# Mutating a minibinder against glutathione reductase

A leucine on a β-strand offers a small nonpolar patch amid the largely acidic and polar residues of this site on Carnobacterium glutathione reductase. The sequence shown may be a single domain of the enzyme.

Target sequence: MDFTQVKGYSELDSGQISWLTNVYAQHMDTLDDPPKYTKENIDEVLWNNELQTMDVHFNNGEIVHYSSNGDWHYE

Starting minibinder, 78 residues: MSLEEFLRIGARLLSKAKTLESLERAIAVFERIGERFAVENYSDPAERKLVKNSVRQLYWRFKRRLIRLAEAEAAAAQ

Predicted complex (target, then binder):
Amino acid sequence: MDFTQVKGYSELDSGQISWLTNVYAQHMDTLDDPPKYTKENIDEVLWNNELQTMDVHFNNGEIVHYSSNGDWHYE
Amino acid sequence: MSLEEFLRIGARLLSKAKTLESLERAIAVFERIGERFAVENYSDPAERKLVKNSVRQLYWRFKRRLIRLAEAEAAAAQ
């Protein structure tokens, strides 16, 4: 499964796609417990204008906010 | 009506959904209303997209609450 199959991906511009893809890969490289954050567990991706982040909504209800500077933040 | 006021109305409507199933029905209705609001109040596609994204973010706020409540109920039942 790749991001093109995730709800909301088609609404993103090319810059948003690029930083989502890159920062998500970096985030996954740091995890010891990867199964719950795989692309198959993503319900929707959305731009968050208030925080200026790409928000990834997982099916367990968690959100990860991906910033353009390469950081991520759990909510 | 402002986007903030519109989303406040949506929050009141979505807050009444007490199950994930009822939330899905409520958001389907509110999304249709949001599409009309966006077309009626904004001509810029970027602003219309902001309305759509704001509606989806609002839905997730209520969906997360219901998911966590269901998880807490399941844990308490063990």
């Amino acid at each position: 499964m790749d991001f093109t199959q995730v709800k909301g991906y088609s609404e993103l511009d090319s810059g948003q796609i690029s930083w989502l893809t890159n920062v998500y890969a970096q985030h996954m490289d740091t995890l010891d417990d990867p199964p719950k954050y795989t692309k198959e567990n993503i319900d929707e991706v959305l731009w968050n204008n208030e925080l200026q982040t790409m928000d990834v909504h997982f099916n367990n209800g968690e959100i990860v906010h991906y910033s353009s500077n390469g950081d991520w933040h759990y909510e | 009506m402002s986007l903030e006021e519109f989303l406040r109305i949506g929050a009141r409507l979505l807050s009444k959904a007490k199950t994930l199933e009822s939330l899905e029905r409520a958001i389907a209705v509110f999304e249709r209303i949001g599409e009309r609001f966006a077309v009626e109040n904004y001509s810029d596609p970027a602003e219309r997209k902001l309305v759509k994204n704001s509606v989806r973010q609002l839905y997730w706020r209520f969906k997360r609450r219901l998911i966590r409540l269901a998880e807490a109920e399941a844990a308490a039942a063990q």

That leucine is the target's Leu46. The binder faces it with helix 3, which holds every position mutated below. Structures are predicted and outcomes come from scoring their interfaces, so nothing here is measured. Each step is compared with the parent sequence, the best design so far.

## Step 1: Gln57→Val

Problem: What happens when a polar glutamine in the middle of the binding face becomes a short, branched valine?

Solution: The variant is about level by the score and is not kept. Gln57 rests against the target's Leu46 and hydrogen-bonds to its Asp55, whereas valine touches its Asn48. Binder Lys63 and Arg64 also lose contacts, at no evident net cost.

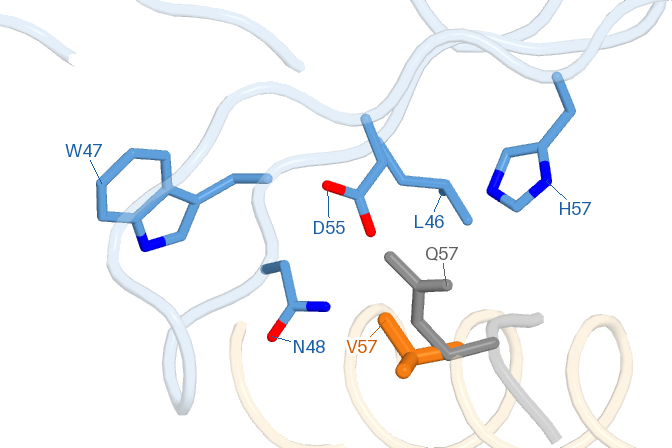
Gln57→Val, with the old side chain gray, the new one orange, and target residues including Leu46, Asn48 and Asp55 blue. Throughout, dashed lines are the polar contacts of just the one model drawn; the text counts only contacts that most of the models share.

## Step 2: Leu50→His

Problem: Does it matter if Leu50 becomes a more polar histidine?

Solution: The score is essentially unchanged, and leucine stays. Its contact with target Asn49 disappears and histidine finds no lasting partner, while binder Asn53 gains a hydrogen bond to the backbone of target Trp47. The two changes may offset each other.

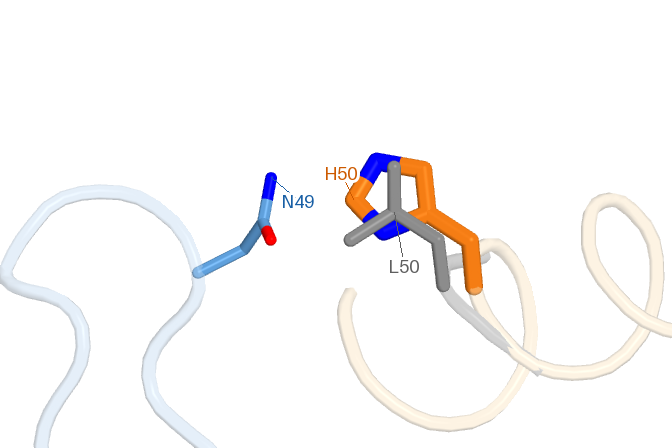
Leu50→His beside target Asn49.

## Step 3: Ile67→Asn

Problem: How does a small amide compare with isoleucine near the end of the binding face?

Solution: The two are comparable by the score, so Ile67 remains. Isoleucine lies against target Gly61, while asparagine makes no consistent contact. Binder Lys52 gains packing on target Glu11, and binder Lys63 and Arg64 lose contacts. Position 67 seems to contribute little in this parent sequence.

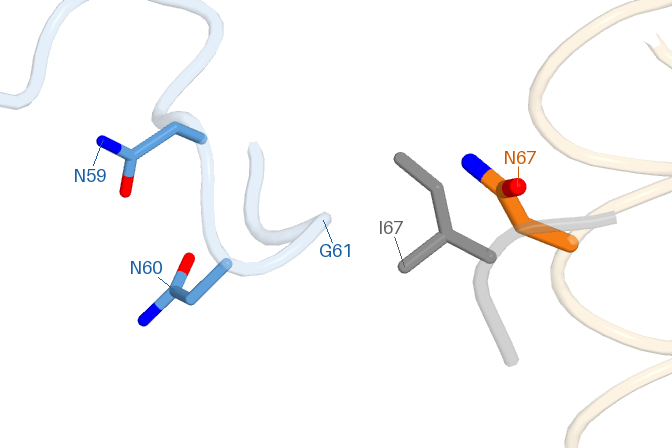
Ile67→Asn with target Asn59, Asn60 and Gly61.

## Step 4: Trp60→Phe

Problem: What follows from shrinking the binder's central aromatic residue to a single ring?

Solution: Phenylalanine is superior by the score and enters the parent sequence. Both side chains lie against target Asp43, Glu44 and His57. Phenylalanine gives up the hydrogen bond to Glu44 but also reaches target Leu46, suggesting that the smaller ring fits the nonpolar patch better.

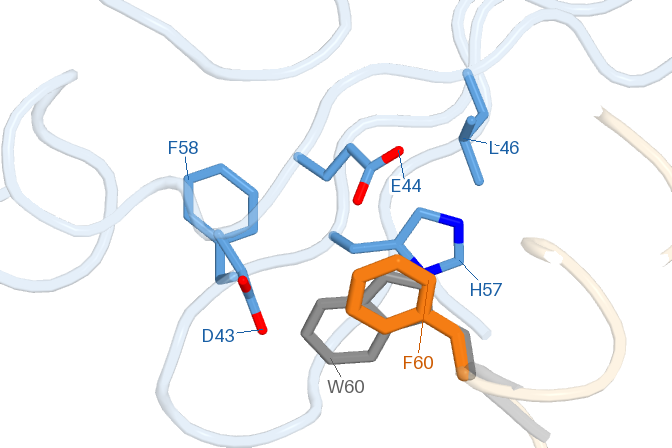
Trp60→Phe among target Asp43, Glu44, Leu46 and His57.

## Step 5: Gln57→Ile

Problem: With Phe60 in place, how does isoleucine fare at binder position 57?

Solution: It is superior by the score and is carried forward. Glutamine's packing on target Leu46 and hydrogen bonds to target Asp55 and His57 give way to packing on target Asn48. Binder Asn53 now bonds to the backbone of target Trp47, and binder Arg61 replaces Arg64 in the salt bridge to target Glu75. Valine also reaches Asn48 without a gain, so the extra carbon, these indirect changes or the different parent sequence may be responsible.

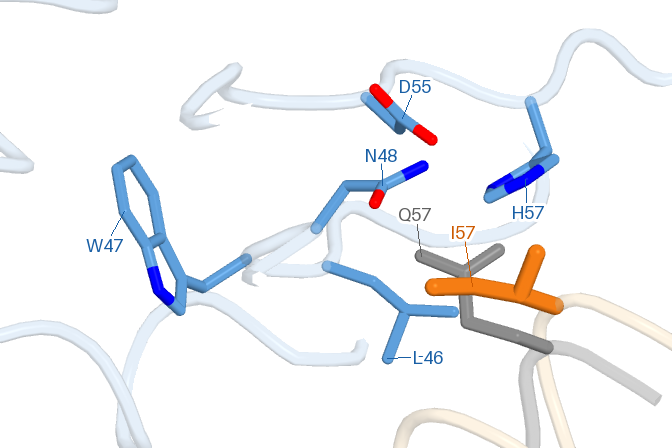
Gln57→Ile with target Leu46, Asn48, Asp55 and His57.

## Step 6: Ile67→Val

Problem: What does removing one carbon from Ile67 do?

Solution: The result is far inferior by the score, and isoleucine stays. Ile67 now touches target Asn60; valine keeps that contact and adds target Gly61. Binder Arg61 loses its salt bridge to target Glu75, but the local contacts do not explain so large a drop.

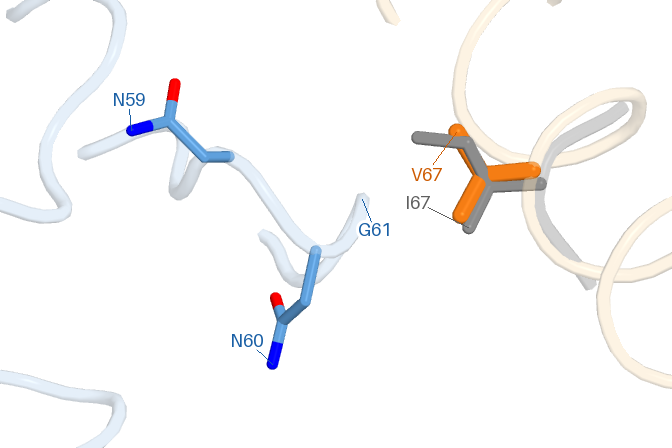
Ile67→Val beside target Asn60 and Gly61.

## Step 7: Ile57→Arg

Problem: How does a long, positive side chain at binder position 57 suit this acidic target?

Solution: Arginine is inferior by the score and is dropped. Like isoleucine it lies against target Asn48, and it adds a hydrogen bond there and salt bridges to target Glu50 and Asp55. However, binder Asn53 loses its bond to target Trp47. That loss, along with the cost of desolvating and ordering arginine, may outweigh the new pairs.

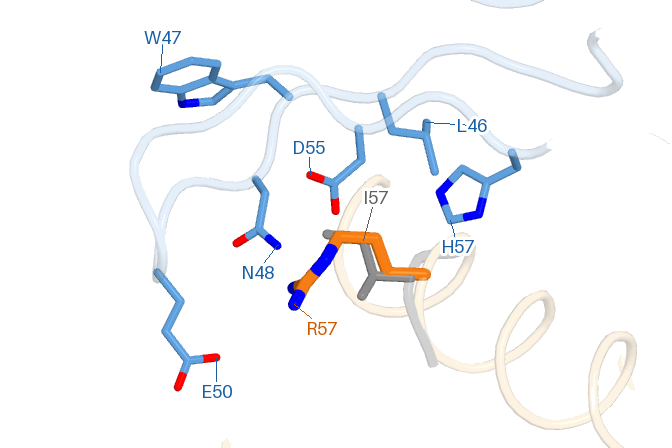
Ile57→Arg with target Asn48, Glu50 and Asp55.

## Step 8: Lys49→Gln/Ile57→Val

Problem: What if the binder loses a charge at position 49 and a carbon at position 57?

Solution: By the score this pair is far inferior, and neither mutation is kept. In the parent sequence, Lys49 packs and forms a salt bridge with target Glu11, while Ile57 meets target Asn48. The variant cannot be placed reliably on the target, and the effects of its mutations cannot be separated.

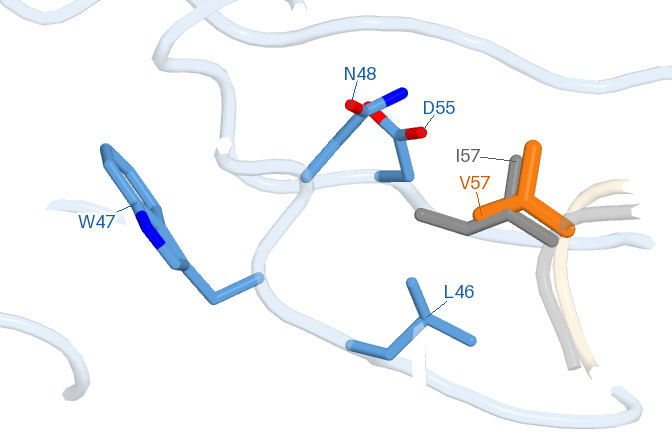
Ile57→Val with target Leu46, Trp47, Asn48 and Asp55.

## Step 9: Phe60→Tyr/Arg64→Lys

Problem: What comes of adding a hydroxyl to the central ring while exchanging basic residues one turn away?

Solution: The pair is superior by the score, and both mutations join the parent sequence. Tyrosine keeps phenylalanine's packing, including target Leu46, and hydrogen-bonds to target Glu44. Lysine retains arginine's contacts with target Gly61 and Ile63 and its bond to the backbone of target Glu75, but no longer packs against that residue. Binder Arg68 gains a bond to the backbone of target Asn60 and a salt bridge to target Glu62. Neither mutation can be credited alone.

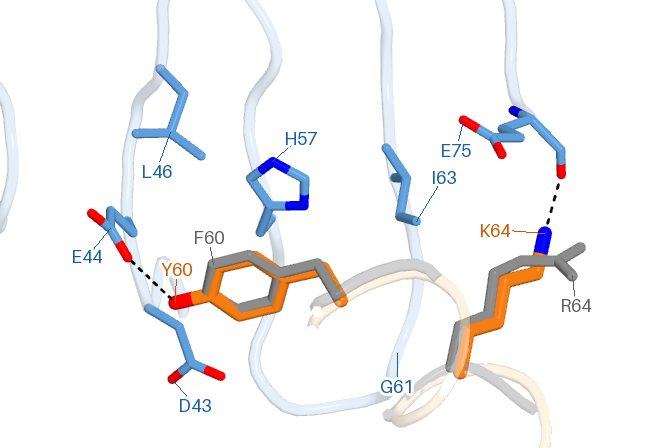
Phe60→Tyr/Arg64→Lys with target Glu44, Leu46, Gly61, Ile63 and Glu75.

## Step 10: Ile67→Val

Problem: How does valine at position 67 behave alongside the binder's Tyr60 and Lys64?

Solution: Again it is far inferior by the score and is discarded. Contact shifts from target Asn60 to Gly61, and binder Arg68 loses its backbone hydrogen bond. Valine may seat the helix differently against this loop.

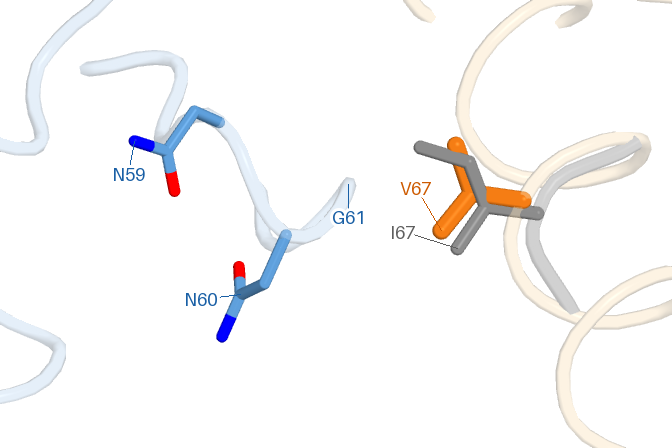
Ile67→Val near target Asn59, Asn60 and Gly61.

## Step 11: Tyr60→Trp

Problem: What happens when tryptophan returns to binder position 60?

Solution: Tryptophan proves far inferior by the score, so tyrosine remains. It preserves packing on target Asp43, Glu44 and His57 and the bond to Glu44, but misses target Leu46. Binder Ile67 gains contact with target Gly61, while binder Arg61 and Arg68 lose their polar links. As in step 4, the bulkier ring appears to fit less well.

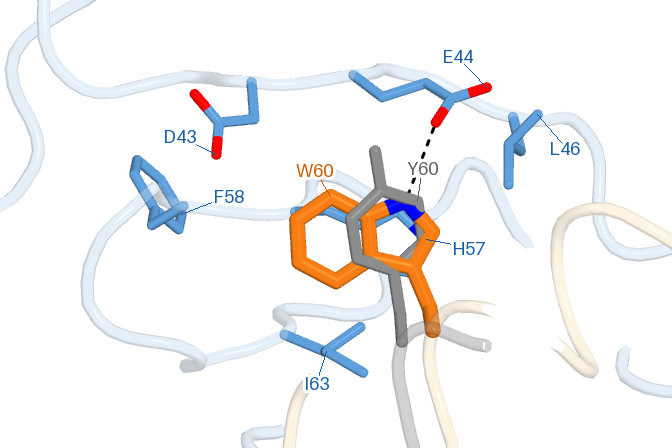
Tyr60→Trp among target Asp43, Glu44, Leu46 and His57.

## Step 12: Arg56→Gln

Problem: What is the effect of making binder position 56 neutral but still polar?

Solution: The variant is far inferior by the score and is set aside. Arg56 forms a salt bridge with target Glu44 and lies against target Leu46, despite the like charge of target Lys7 nearby. With glutamine, no dependable binding arrangement is predicted, which suggests that arginine helps anchor the helix.

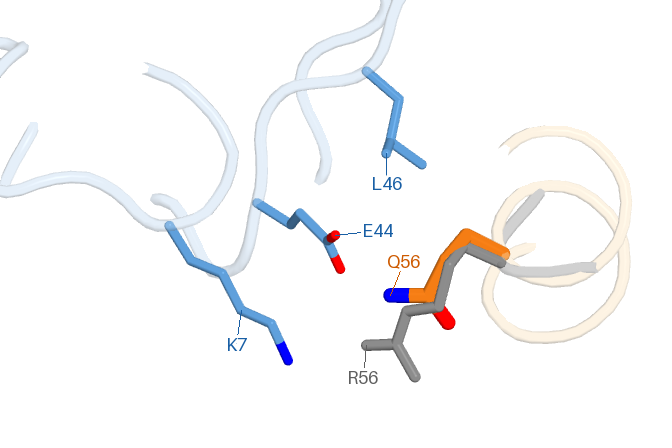
Arg56→Gln, laid onto the parent sequence's pose, with target Lys7, Glu44 and Leu46.

## Step 13: Asn53→Tyr/Arg68→Met

Problem: How does the binder respond to two more hydrophobic side chains, far apart along the helix?

Solution: This combination is inferior by the score and is not adopted. Tyr53 trades asparagine's bond to the backbone of target Trp47 for one to that of Glu11, and rests on target Leu46 and Trp47. Met68 has no stable partner, forfeiting arginine's links to target Asn60 and Glu62. That loss may outweigh the added packing, though neither mutation is tested alone.

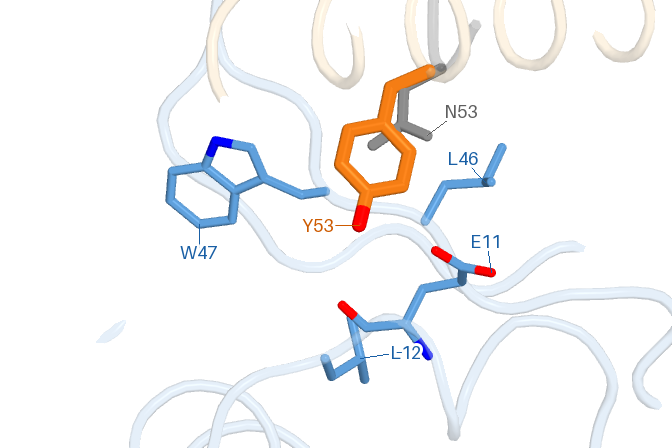
Asn53→Tyr with target Glu11, Leu12, Leu46 and Trp47.

## Step 14: Arg56→His

Problem: How does a compact imidazole ring compare with arginine at position 56?

Solution: They are roughly equal by the score, and Arg56 stays. Histidine replaces the salt bridge with a hydrogen bond and packing on target Glu44, and avoids the charge conflict with target Lys7. Binder positions 56 and 60 both lose target Leu46, but binder Ile57 picks it up, perhaps compensating.

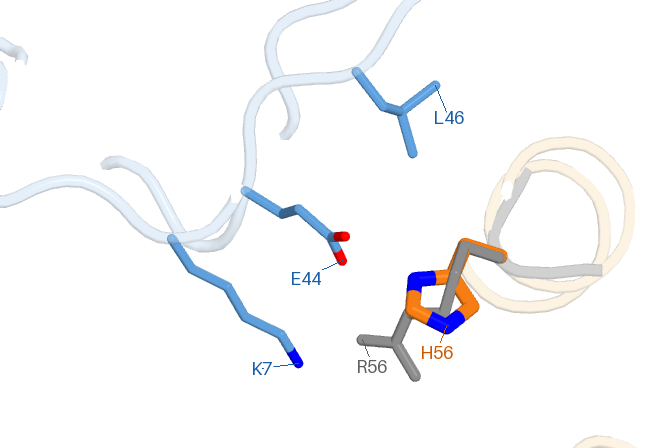
Arg56→His with target Lys7, Glu44 and Leu46.

## Step 15: Arg56→Leu

Problem: What about a purely nonpolar side chain at the same position?

Solution: Leucine is far inferior by the score and is rejected. The prediction settles on no trustworthy placement. Leucine could in principle replace arginine's packing on target Leu46, but it cannot bond to target Glu44, an interaction that arginine and histidine share and that probably matters.

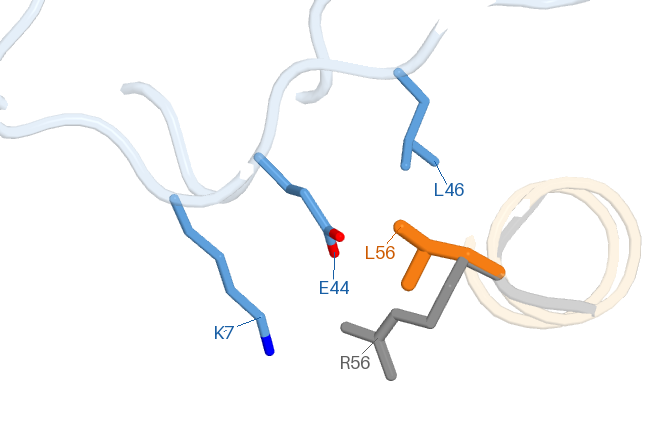
Arg56→Leu, laid onto the parent sequence's pose, with target Lys7, Glu44 and Leu46.

## Step 16: Ile67→Gln

Problem: What does a longer, polar side chain do at binder position 67?

Solution: By the score glutamine is far inferior, leaving Ile67 in place. Packing on target Asn60 gives way to hydrogen bonds with the backbone of target Asn59 and Gly61, and binder Arg68 loses its salt bridge to target Glu62. The new bonds apparently fail to repay those losses.

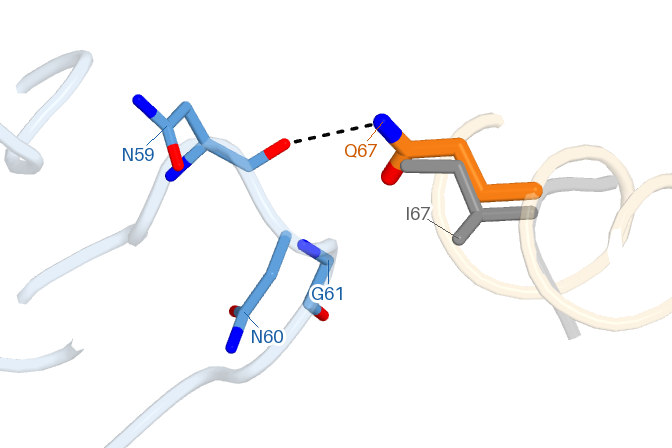
Ile67→Gln beside target Asn59, Asn60 and Gly61.

## The final design

The best design comes from step 9. It carries Gln57→Ile/Trp60→Tyr/Arg64→Lys, is far superior to the start by the score, and has a confidently predicted interface.

Final sequence: MSLEEFLRIGARLLSKAKTLESLERAIAVFERIGERFAVENYSDPAERKLVKNSVRILYYRFKKRLIRLAEAEAAAAQ

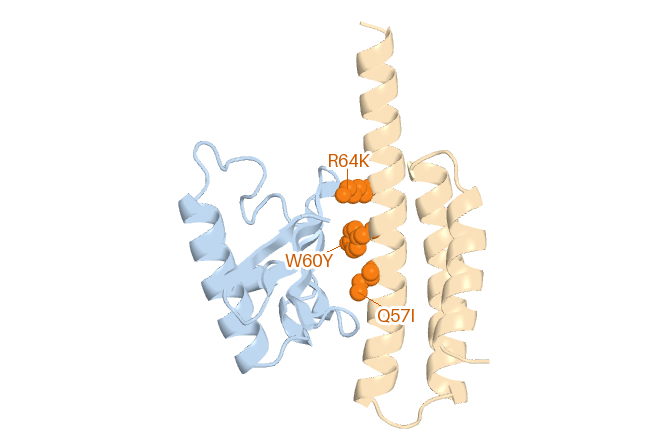
The final complex, with the target pale blue, the binder pale orange and side chains that differ from the start as orange spheres.

## What does this target want from a binder?

The predictions favor a helix that covers the target's Leu46 and makes polar contact with its Glu44. At binder position 60 they prefer a single aromatic ring, tyrosine or phenylalanine, to tryptophan. At position 56 they accept arginine or histidine and strongly disfavor glutamine and leucine. At position 57, isoleucine is preferred to glutamine or arginine, although both of those make polar bonds.

Around this center, the favored design sets basic residues against acidic ones: binder Lys49 and Lys52 at target Glu11, Arg61 at its Glu75, Lys63 at its Asp43 and Arg68 at its Glu62. Binder Lys64 is favored in company with Tyr60. Position 67 is best left as isoleucine, since asparagine is neutral in the starting design but valine and glutamine sharply weaken predicted binding in later ones. Throughout, the predictions argue against adding a local contact without checking what the rest of the helix gives up.